# Minibinder mutations against a Methylophaga lipoprotein

The target was the lipoprotein SmpA/OmlA domain-containing protein from Methylophaga.

Target sequence: MFSKIAALFFASILSFSVMAEEDLILPVDEFVFIKAISGQNKSYVEEQLGKPFSKEKRENQGGEVEFWVYKNIVKIAGTEKVYKFTQVGIVNDAVETVGNSNLQP

Starting minibinder: MTIYEQYLEVLKKYNLGEYPFKPEEGLSEEENNEKLKDYMLQLAWEFGQIANDYKADNSPEGKKEHKRYMAIIKALHKIYREYN

Predicted starting complex, target first:
């Protein structure tokens, strides 16, 4: 796509593109969401999803585990129905799991 | 296969006997199926928390348990999506 920065990789000029910095449009399809957010860091999550409804953080010697809960941000795959709650599970600053629920957990 | 039969197969495959689902006799099959769908989403949500704890553990046993819970979550989500 489209950045002059992509020209620094002129063996693959398009590449990057531009990918770069497209914002998610919420609520977003479940599979698009999972693809976009898996493996991303907390800064990306906060940038794209904003402030969560709630956070839980667990600290131990082995690492940090966090669960960020959002309301009404993910559509059930292939439909316009929206899950009421979504849990983004984060281990050591990387998204590892996504859970959805129609009831308050 | 019914959604209930598929759930029972997941319980058997992953040795999850402590997570039974008992259909309520006063409800229709459709009503019980909706309850089971919600239950499976709840389980996958909670198993995600367990999987993440094991991911952080990073021991050989932790890696094994993480993989097991991720497989269970995937199986539950597959059933849910098939019956939604």
């Amino acid at each position: 796509m489209f950045s002059k920065i992509a020209a620094l990789f002129f063996a693959s000029i398009l590449s990057f593109s531009v990918m770069a910095e497209e914002d998610l449009i919420l609520p977003v399809d479940e599979f698009v969401f999972i693809k976009a957010i898996s493996g991303q860091n907390k800064s990306y999550v906060e940038e794209q999803l904003g402030k969560p409804f709630s956070k839980e953080k667990r600290e131990n010697q082995g690492g940090e585990v966090e669960f960020w809960v959002y309301k009404n941000i993910v559509k059930i795959a292939g439909t316009e129905k929206v899950y009421k709650f979504t849990q983004v599970g984060i281990v050591n600053d990387a998204v590892e799991t996504v859970g959805n629920s129609n009831l308050q957990p | 296969m019914t959604i209930y039969e598929q759930y029972l197969e997941v319980l058997k495959k992953y040795n999850l006997g402590e997570y039974p689902f008992k259909p309520e006799e006063g409800l229709s099959e459709e009503e019980n199926n909706e309850k089971l769908k919600d239950y499976m989403l709840q389980l996958a949500w909670e198993f995600g928390q367990i999987a993440n704890d094991y991911k952080a553990d990073n021991s050989p046993e932790g890696k094994k348990e993480h993989k097991r819970y991720m497989a269970i979550i995937k199986a539950l989500h597959k059933i849910y999506r098939e019956y939604n």

All structures and binding outcomes described here are computational predictions, and none has been measured.

1. D38A+L41V+Q49F greatly reduced predicted binding relative to the starting design, the initial parent sequence. All three positions lie in binder helix 2, where D38 had rested against target L103 and Q49 had hydrogen-bonded to target R58 and Q87. Phenylalanine cannot make those bonds, a plausible cost, but the mutant could not be placed reliably on the target.

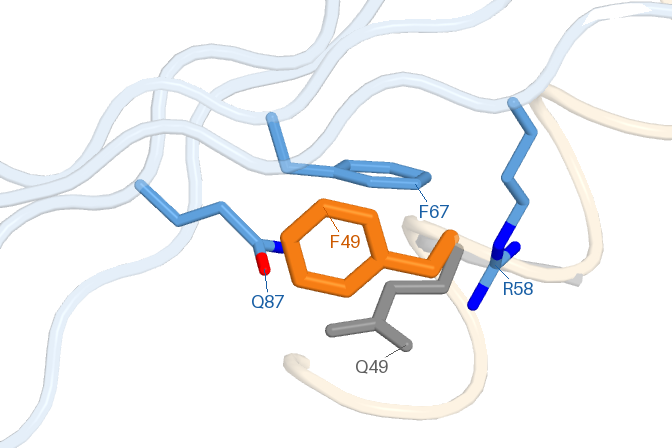
Q49F overlaid on the parent pose near target R58, F67 and Q87, with the old side chain gray, the new one orange and target residues blue. Dashes in these pictures mark polar contacts in a single prediction; the text follows the consensus of the predictions, so the two can differ.

2. Q49Y+N52Y+K55Y was strongly disfavored by the calculation. Along helix 2, Q49 and N52 had supplied hydrogen bonds, the latter to target T97, while K55 lay against target V91 and E96. No dependable complex emerged. Three rings on successive turns may have been too bulky for the target's strands.

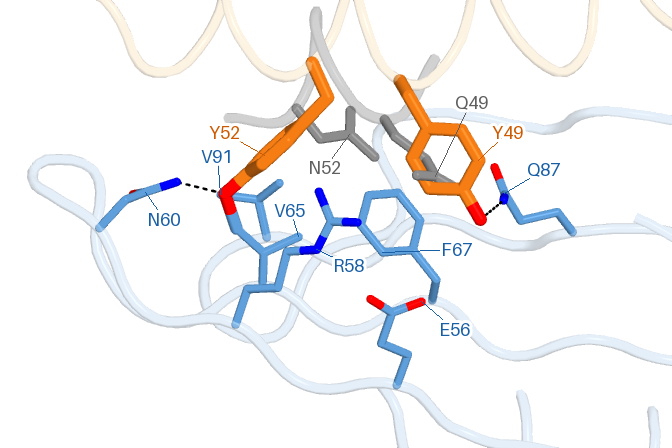
N52Y and Q49Y with target R58, F67, Q87, V91 and nearby residues.

3. G48A+D57E improved predicted binding and became the parent sequence. Binder G48 had only grazed target F67 and T97, whereas the alanine methyl settled against T97. E57 just reached target G62, where D57 had no lasting contact. Both new residues also favor helix more than those they replaced, so either could have helped by steadying helix 2.

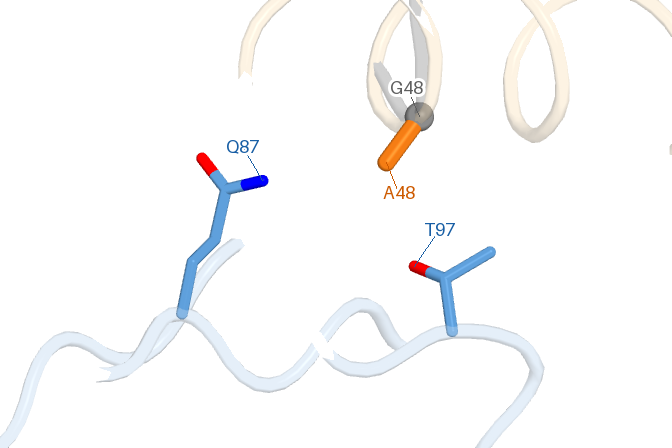
G48A beside target Q87 and T97.

4. Q49D+H77I+Y80S was predicted to be severely damaging, and its binding mode was unresolved. Aspartate probably lacked the reach for both of Q49's partners, target R58 and Q87. In helix 3, H77 had contributed little, but serine removed the Y80 ring that had met target Y83 and hydrogen-bonded to N102.

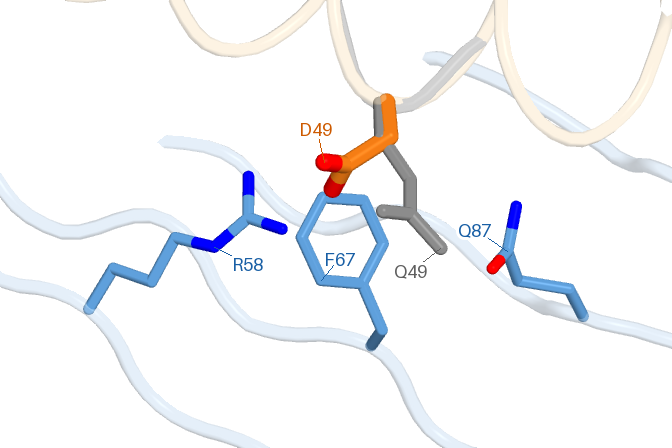
Q49D overlaid on the parent pose, with target R58, F67 and Q87.

5. A48V+A56M made the binder much less likely to bind, by the model. V48 still touched target T97, and M56 spread from target G63 to N60, G62, E64 and V65. Yet binder W45 and Q49 each lost a hydrogen bond to target Q87. The added bulk may have shifted helix 2, trading central polar bonds for peripheral contact.

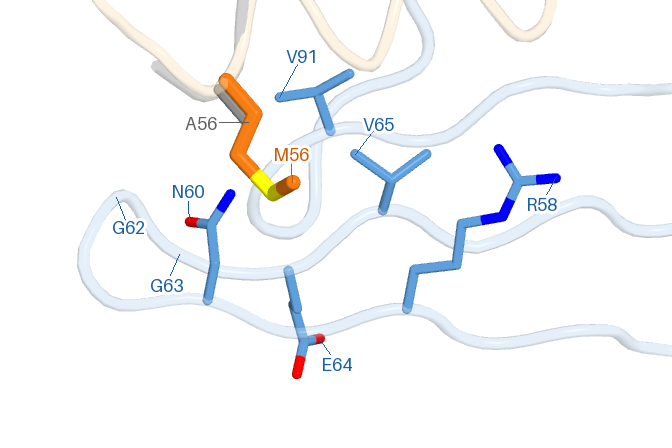
A56M among target N60, G62, G63, E64, V65 and their neighbors.

6. D53M+H77Y+Y80F was favored by the calculation, and all three mutations were carried forward. M53 gave up a salt bridge with target R58 to lie along R58, N60 and V65, with a backbone hydrogen bond to N60. Where H77 had only skimmed target V98, Y77 hydrogen-bonded to N100, including its backbone. F80 lost the bond to target N102 but met both I76 and Y83. Better nonpolar coverage and the new bonds apparently outweighed the losses.

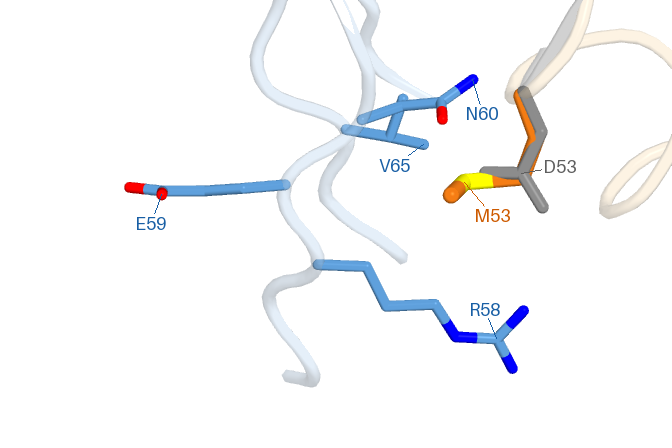
D53M with target R58, E59, N60 and V65.

7. N15G+N52A+E61K left predicted binding essentially unchanged, and the parent sequence was retained. Binder positions 15 and 61 had no persistent target contact before or after. A52 exchanged asparagine's hydrogen bond to target T97 and contact with V91 for contact with F67, while binder A48 and M70 came away from T97. That hydrogen bond therefore seemed dispensable.

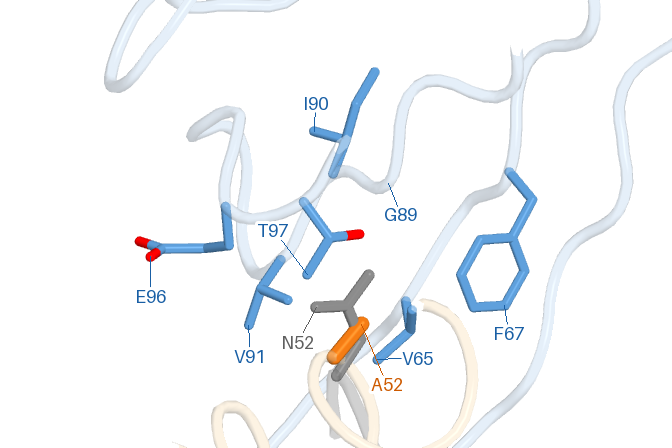
N52A with target F67, V91, T97 and surrounding residues.

8. With W45F+A56L+R81V, predicted binding fell sharply and no credible pose was found. Binder W45 had covered a broad target patch including V69, F85 to Q87 and G99 to S101. A56 had sat against target G63, and R81 had formed a salt bridge with target E30. A smaller central ring, crowding at 56 or the missing charge could each have contributed.

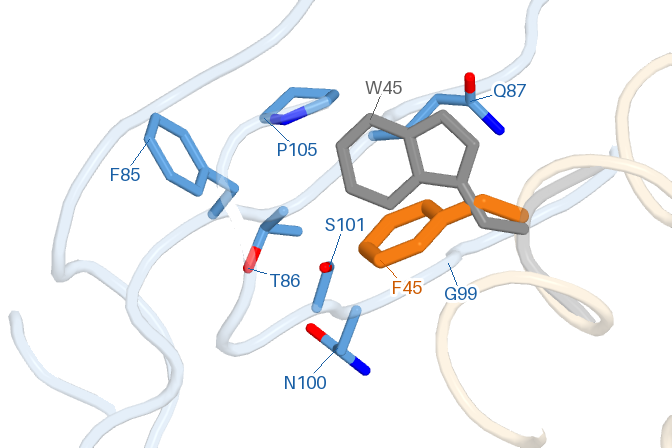
W45F overlaid on the parent pose, with target F85 to Q87, G99 to S101 and P105.

9. The calculation heavily disfavored E25P+W45F+H66S. F45 kept most of tryptophan's contacts but lost target V69 and the side-chain hydrogen bond to Q87, as expected for a smaller ring without an NH. Binder Y77 also lost a bond to target N100. As the only interface mutation, W45F was the likeliest cause, though the other two might have affected the fold.

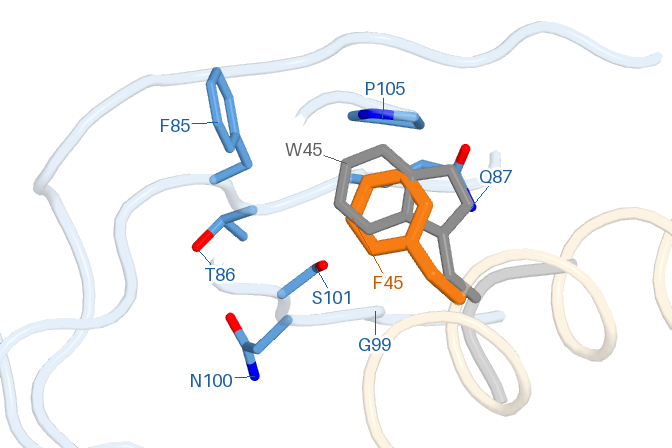
W45F against target F85 to Q87, G99 to S101 and P105.

10. A48I+Y54F+A56R was predicted to be very damaging. The two helix 2 alanines had fitted against target T97 and G63, while Y54 had only brushed target N60. The complex was too uncertain to interpret, but as in mutant 5, enlarging both alanines may have kept the helix from seating.

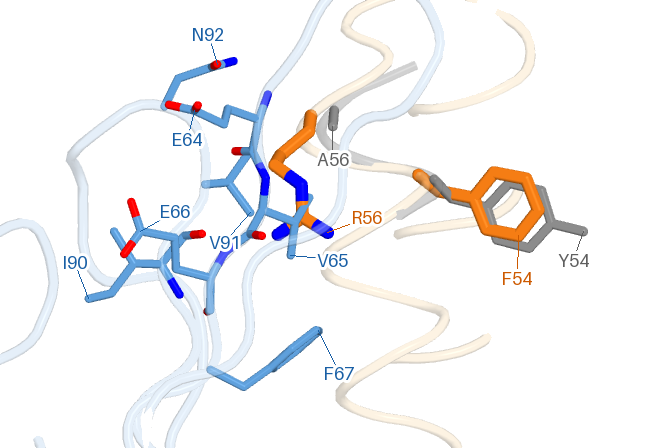
A56R and Y54F overlaid on the parent pose, near target E64 to F67 and I90 to N92.

11. D38V+E57L greatly reduced predicted binding, leaving no trustworthy pose. Binder D38 had touched target L103, and E57 had only glanced off target N60 and Q61. Those modest contacts do not explain so large an effect, although replacing two acids with hydrocarbon may have suited these edge positions poorly.

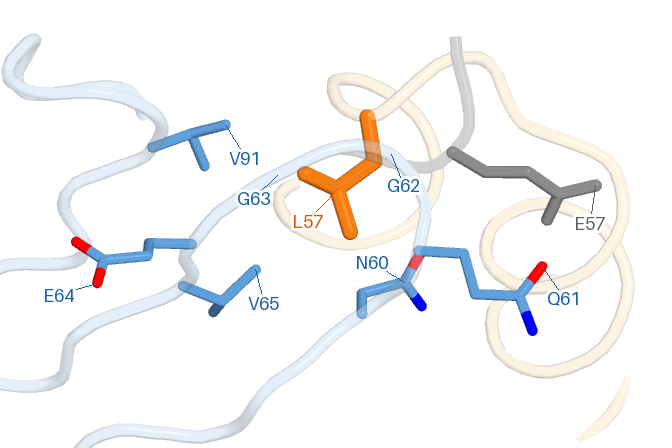
E57L near target N60 to V65 and V91.

12. D38L+L41H+M53L was far less likely to bind, by the model, and did not dock convincingly. Besides changing the contact with target L103, it put a polar ring where L41 had met target Y83 and S101. Branched leucine may also have been unable to follow methionine's path along target R58, N60 and V65.

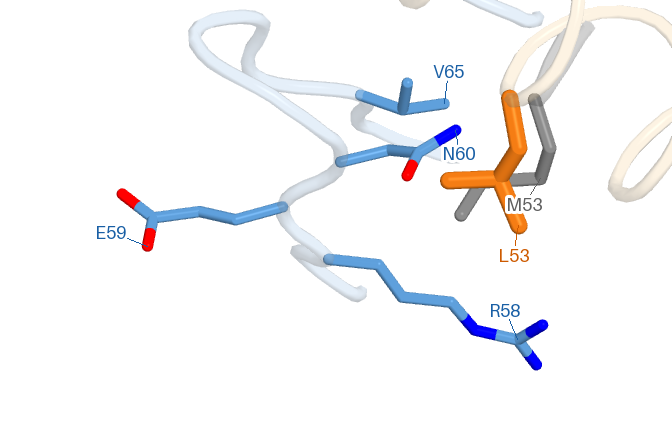
M53L beside target R58, E59, N60 and V65.

13. Predicted binding dropped steeply with L41T+N52M+E57T. T41 withdrew from target Y83, and T57 remained marginal. M52 spread over target F67, G89 to V91, E96 and T97, but could not hydrogen-bond like asparagine, and binder K55 lost target V91. Methionine may have displaced its neighbor, and two threonines could have weakened helix 2.

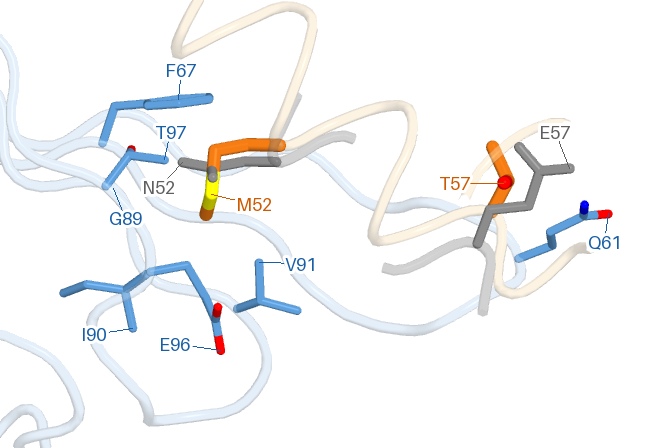
N52M and E57T with target Q61, F67, V91, T97 and nearby residues.

14. D38Y+L41M+N52G was strongly disfavored by the calculation. Y38 and M41 preserved their predecessors' contacts, but G52 scarcely reached target V91 and T97. Binder A48 and M70 left T97, and binder Q42 lost its hydrogen bond to target S101. Since alanine at 52 had been tolerated despite similar T97 losses, glycine's flexibility or the other mutations may have made the difference.

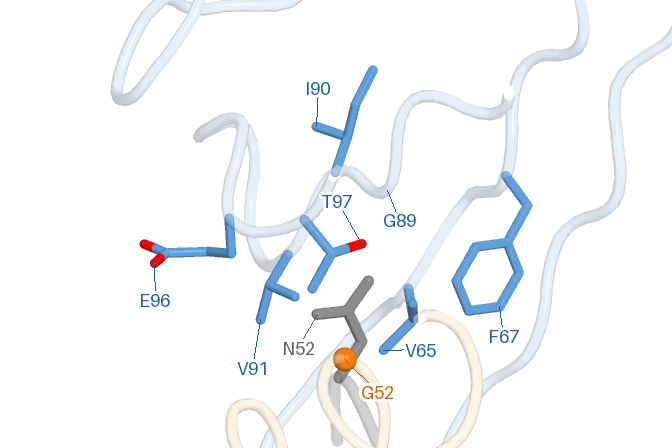
N52G with target V65, F67, V91, T97 and their neighbors.

15. L41G+A48Y+N52V reduced predicted binding. Y48 reached well beyond alanine's footprint and hydrogen-bonded to the backbone of target G89 and T97, while V52 met target F67 and G89. However, G41 lost target Y83, binder Q42 lost its bond to S101, and W45 lost G99 and a bond to Q87. The new contacts apparently did not repay the disturbance around W45.

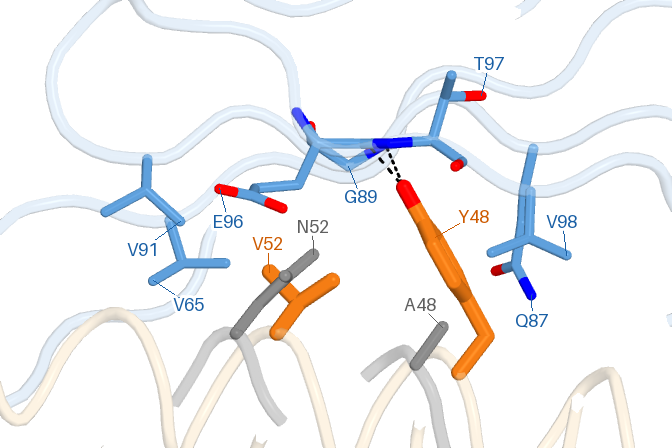
A48Y and N52V with target Q87, G89, T97, V98 and nearby residues.

16. E57D+F80M was predicted to be highly damaging. Position 57 stayed at the fringe near target N60, but M80 made no sustained contact where phenylalanine had engaged target I76 and Y83. Losing the flat ring was the clearest change, although the return to aspartate may also have mattered.

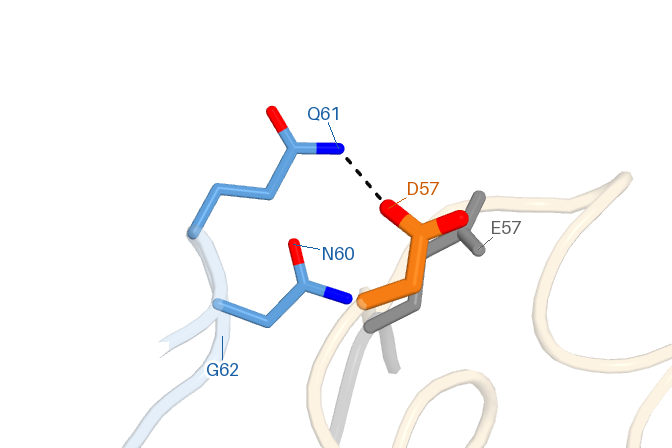
E57D near target N60, Q61 and G62.

17. I50F+N52A+Y83N was predicted to be advantageous and became the parent sequence. A52 again traded target V91 and T97 for F67. Binder L41 gained target N102, and Y77 exchanged one hydrogen bond to target N100 for packing against it. Binder positions 50 and 83 stayed off the interface. Because N52A had been part of a neutral mutant, these two may have helped through the fold, but the contacts do not settle it.

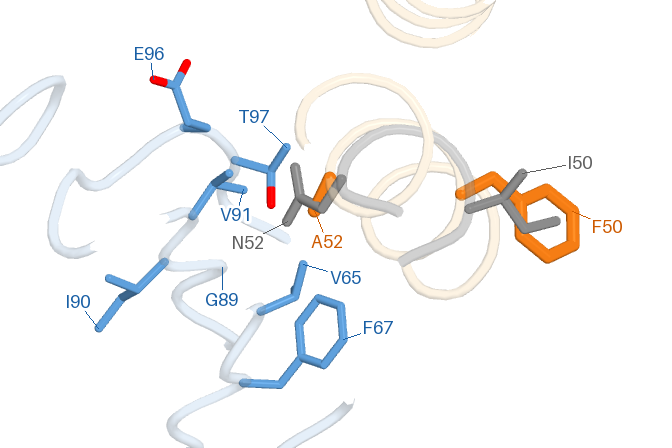
N52A and I50F, with target F67, V91, T97 and surrounding residues.

18. L41A+Y77S was less likely to bind, by the model. A41 lost leucine's grip on target Y83, S101 and N102, and S77 no longer reached target N100 or its backbone. Both side chains were probably too short to span the gap to this end of the target's strand.

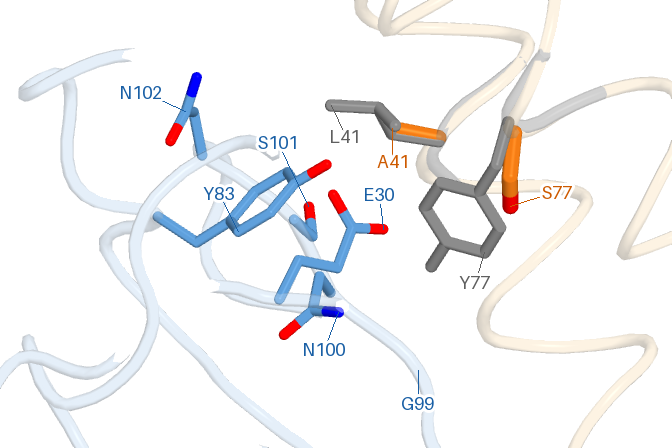
L41A and Y77S with target E30, Y83 and G99 to N102.

19. A52M+N84K reduced predicted binding. M52 added target V91, E96 and T97 to alanine's F67 contact, and K84, at the binder's C terminus, hydrogen-bonded to the backbone of target A77. Meanwhile binder L41, K55 and Y77 lost contact with target N102, V91 and N100, respectively. The K55 loss echoed mutant 13, suggesting that methionine competed for V91.

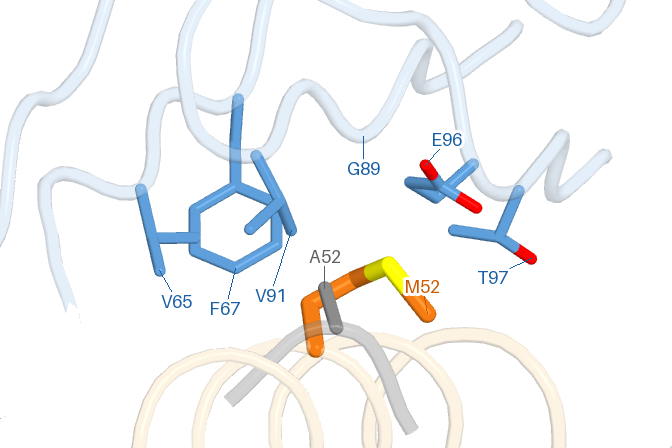
A52M with target V65, F67, G89, V91, E96 and T97.

The best design was mutant 17, carrying G48A+I50F+N52A+D53M+D57E+H77Y+Y80F+Y83N. Its modelled interface was confident, and its predicted binding was much improved over the start.

Final minibinder: MTIYEQYLEVLKKYNLGEYPFKPEEGLSEEENNEKLKDYMLQLAWEFAQFAAMYKAENSPEGKKEHKRYMAIIKALYKIFRENN

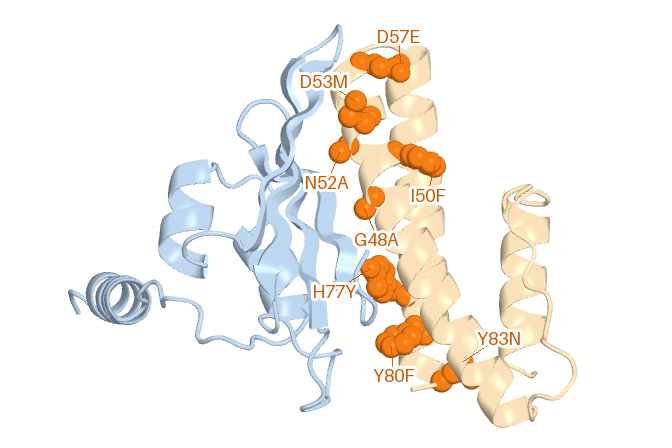
The final complex, with the target pale blue, the binder pale orange and side chains that differ from the start as orange spheres.

For this target, the predictions favor a helix laid closely across the strands and anchored by W45, whose large ring and NH suit the patch around target Q87. Binder Q49 supplies a long, neutral hydrogen-bonding partner for target R58 and Q87. These are flanked by leucine at 41 against target Y83 and S101, and flexible methionine at 53 along target R58, N60 and V65. Alanine is favored at binder positions 48, 52 and 56, with asparagine also workable at 52. At the edges, the favored designs kept D38, K55 and E57.

From helix 3, the predictions favor Y77 reaching target N100, an aromatic ring at 80 against target I76 and Y83, and R81 paired with target E30. They argue against shrinking these residues or L41 and W45, introducing glycine into helix 2, or adding bulk at the three alanines, where extra contacts repeatedly came with the loss of established ones. Since every mutant combined mutations, each of these preferences remains an inference.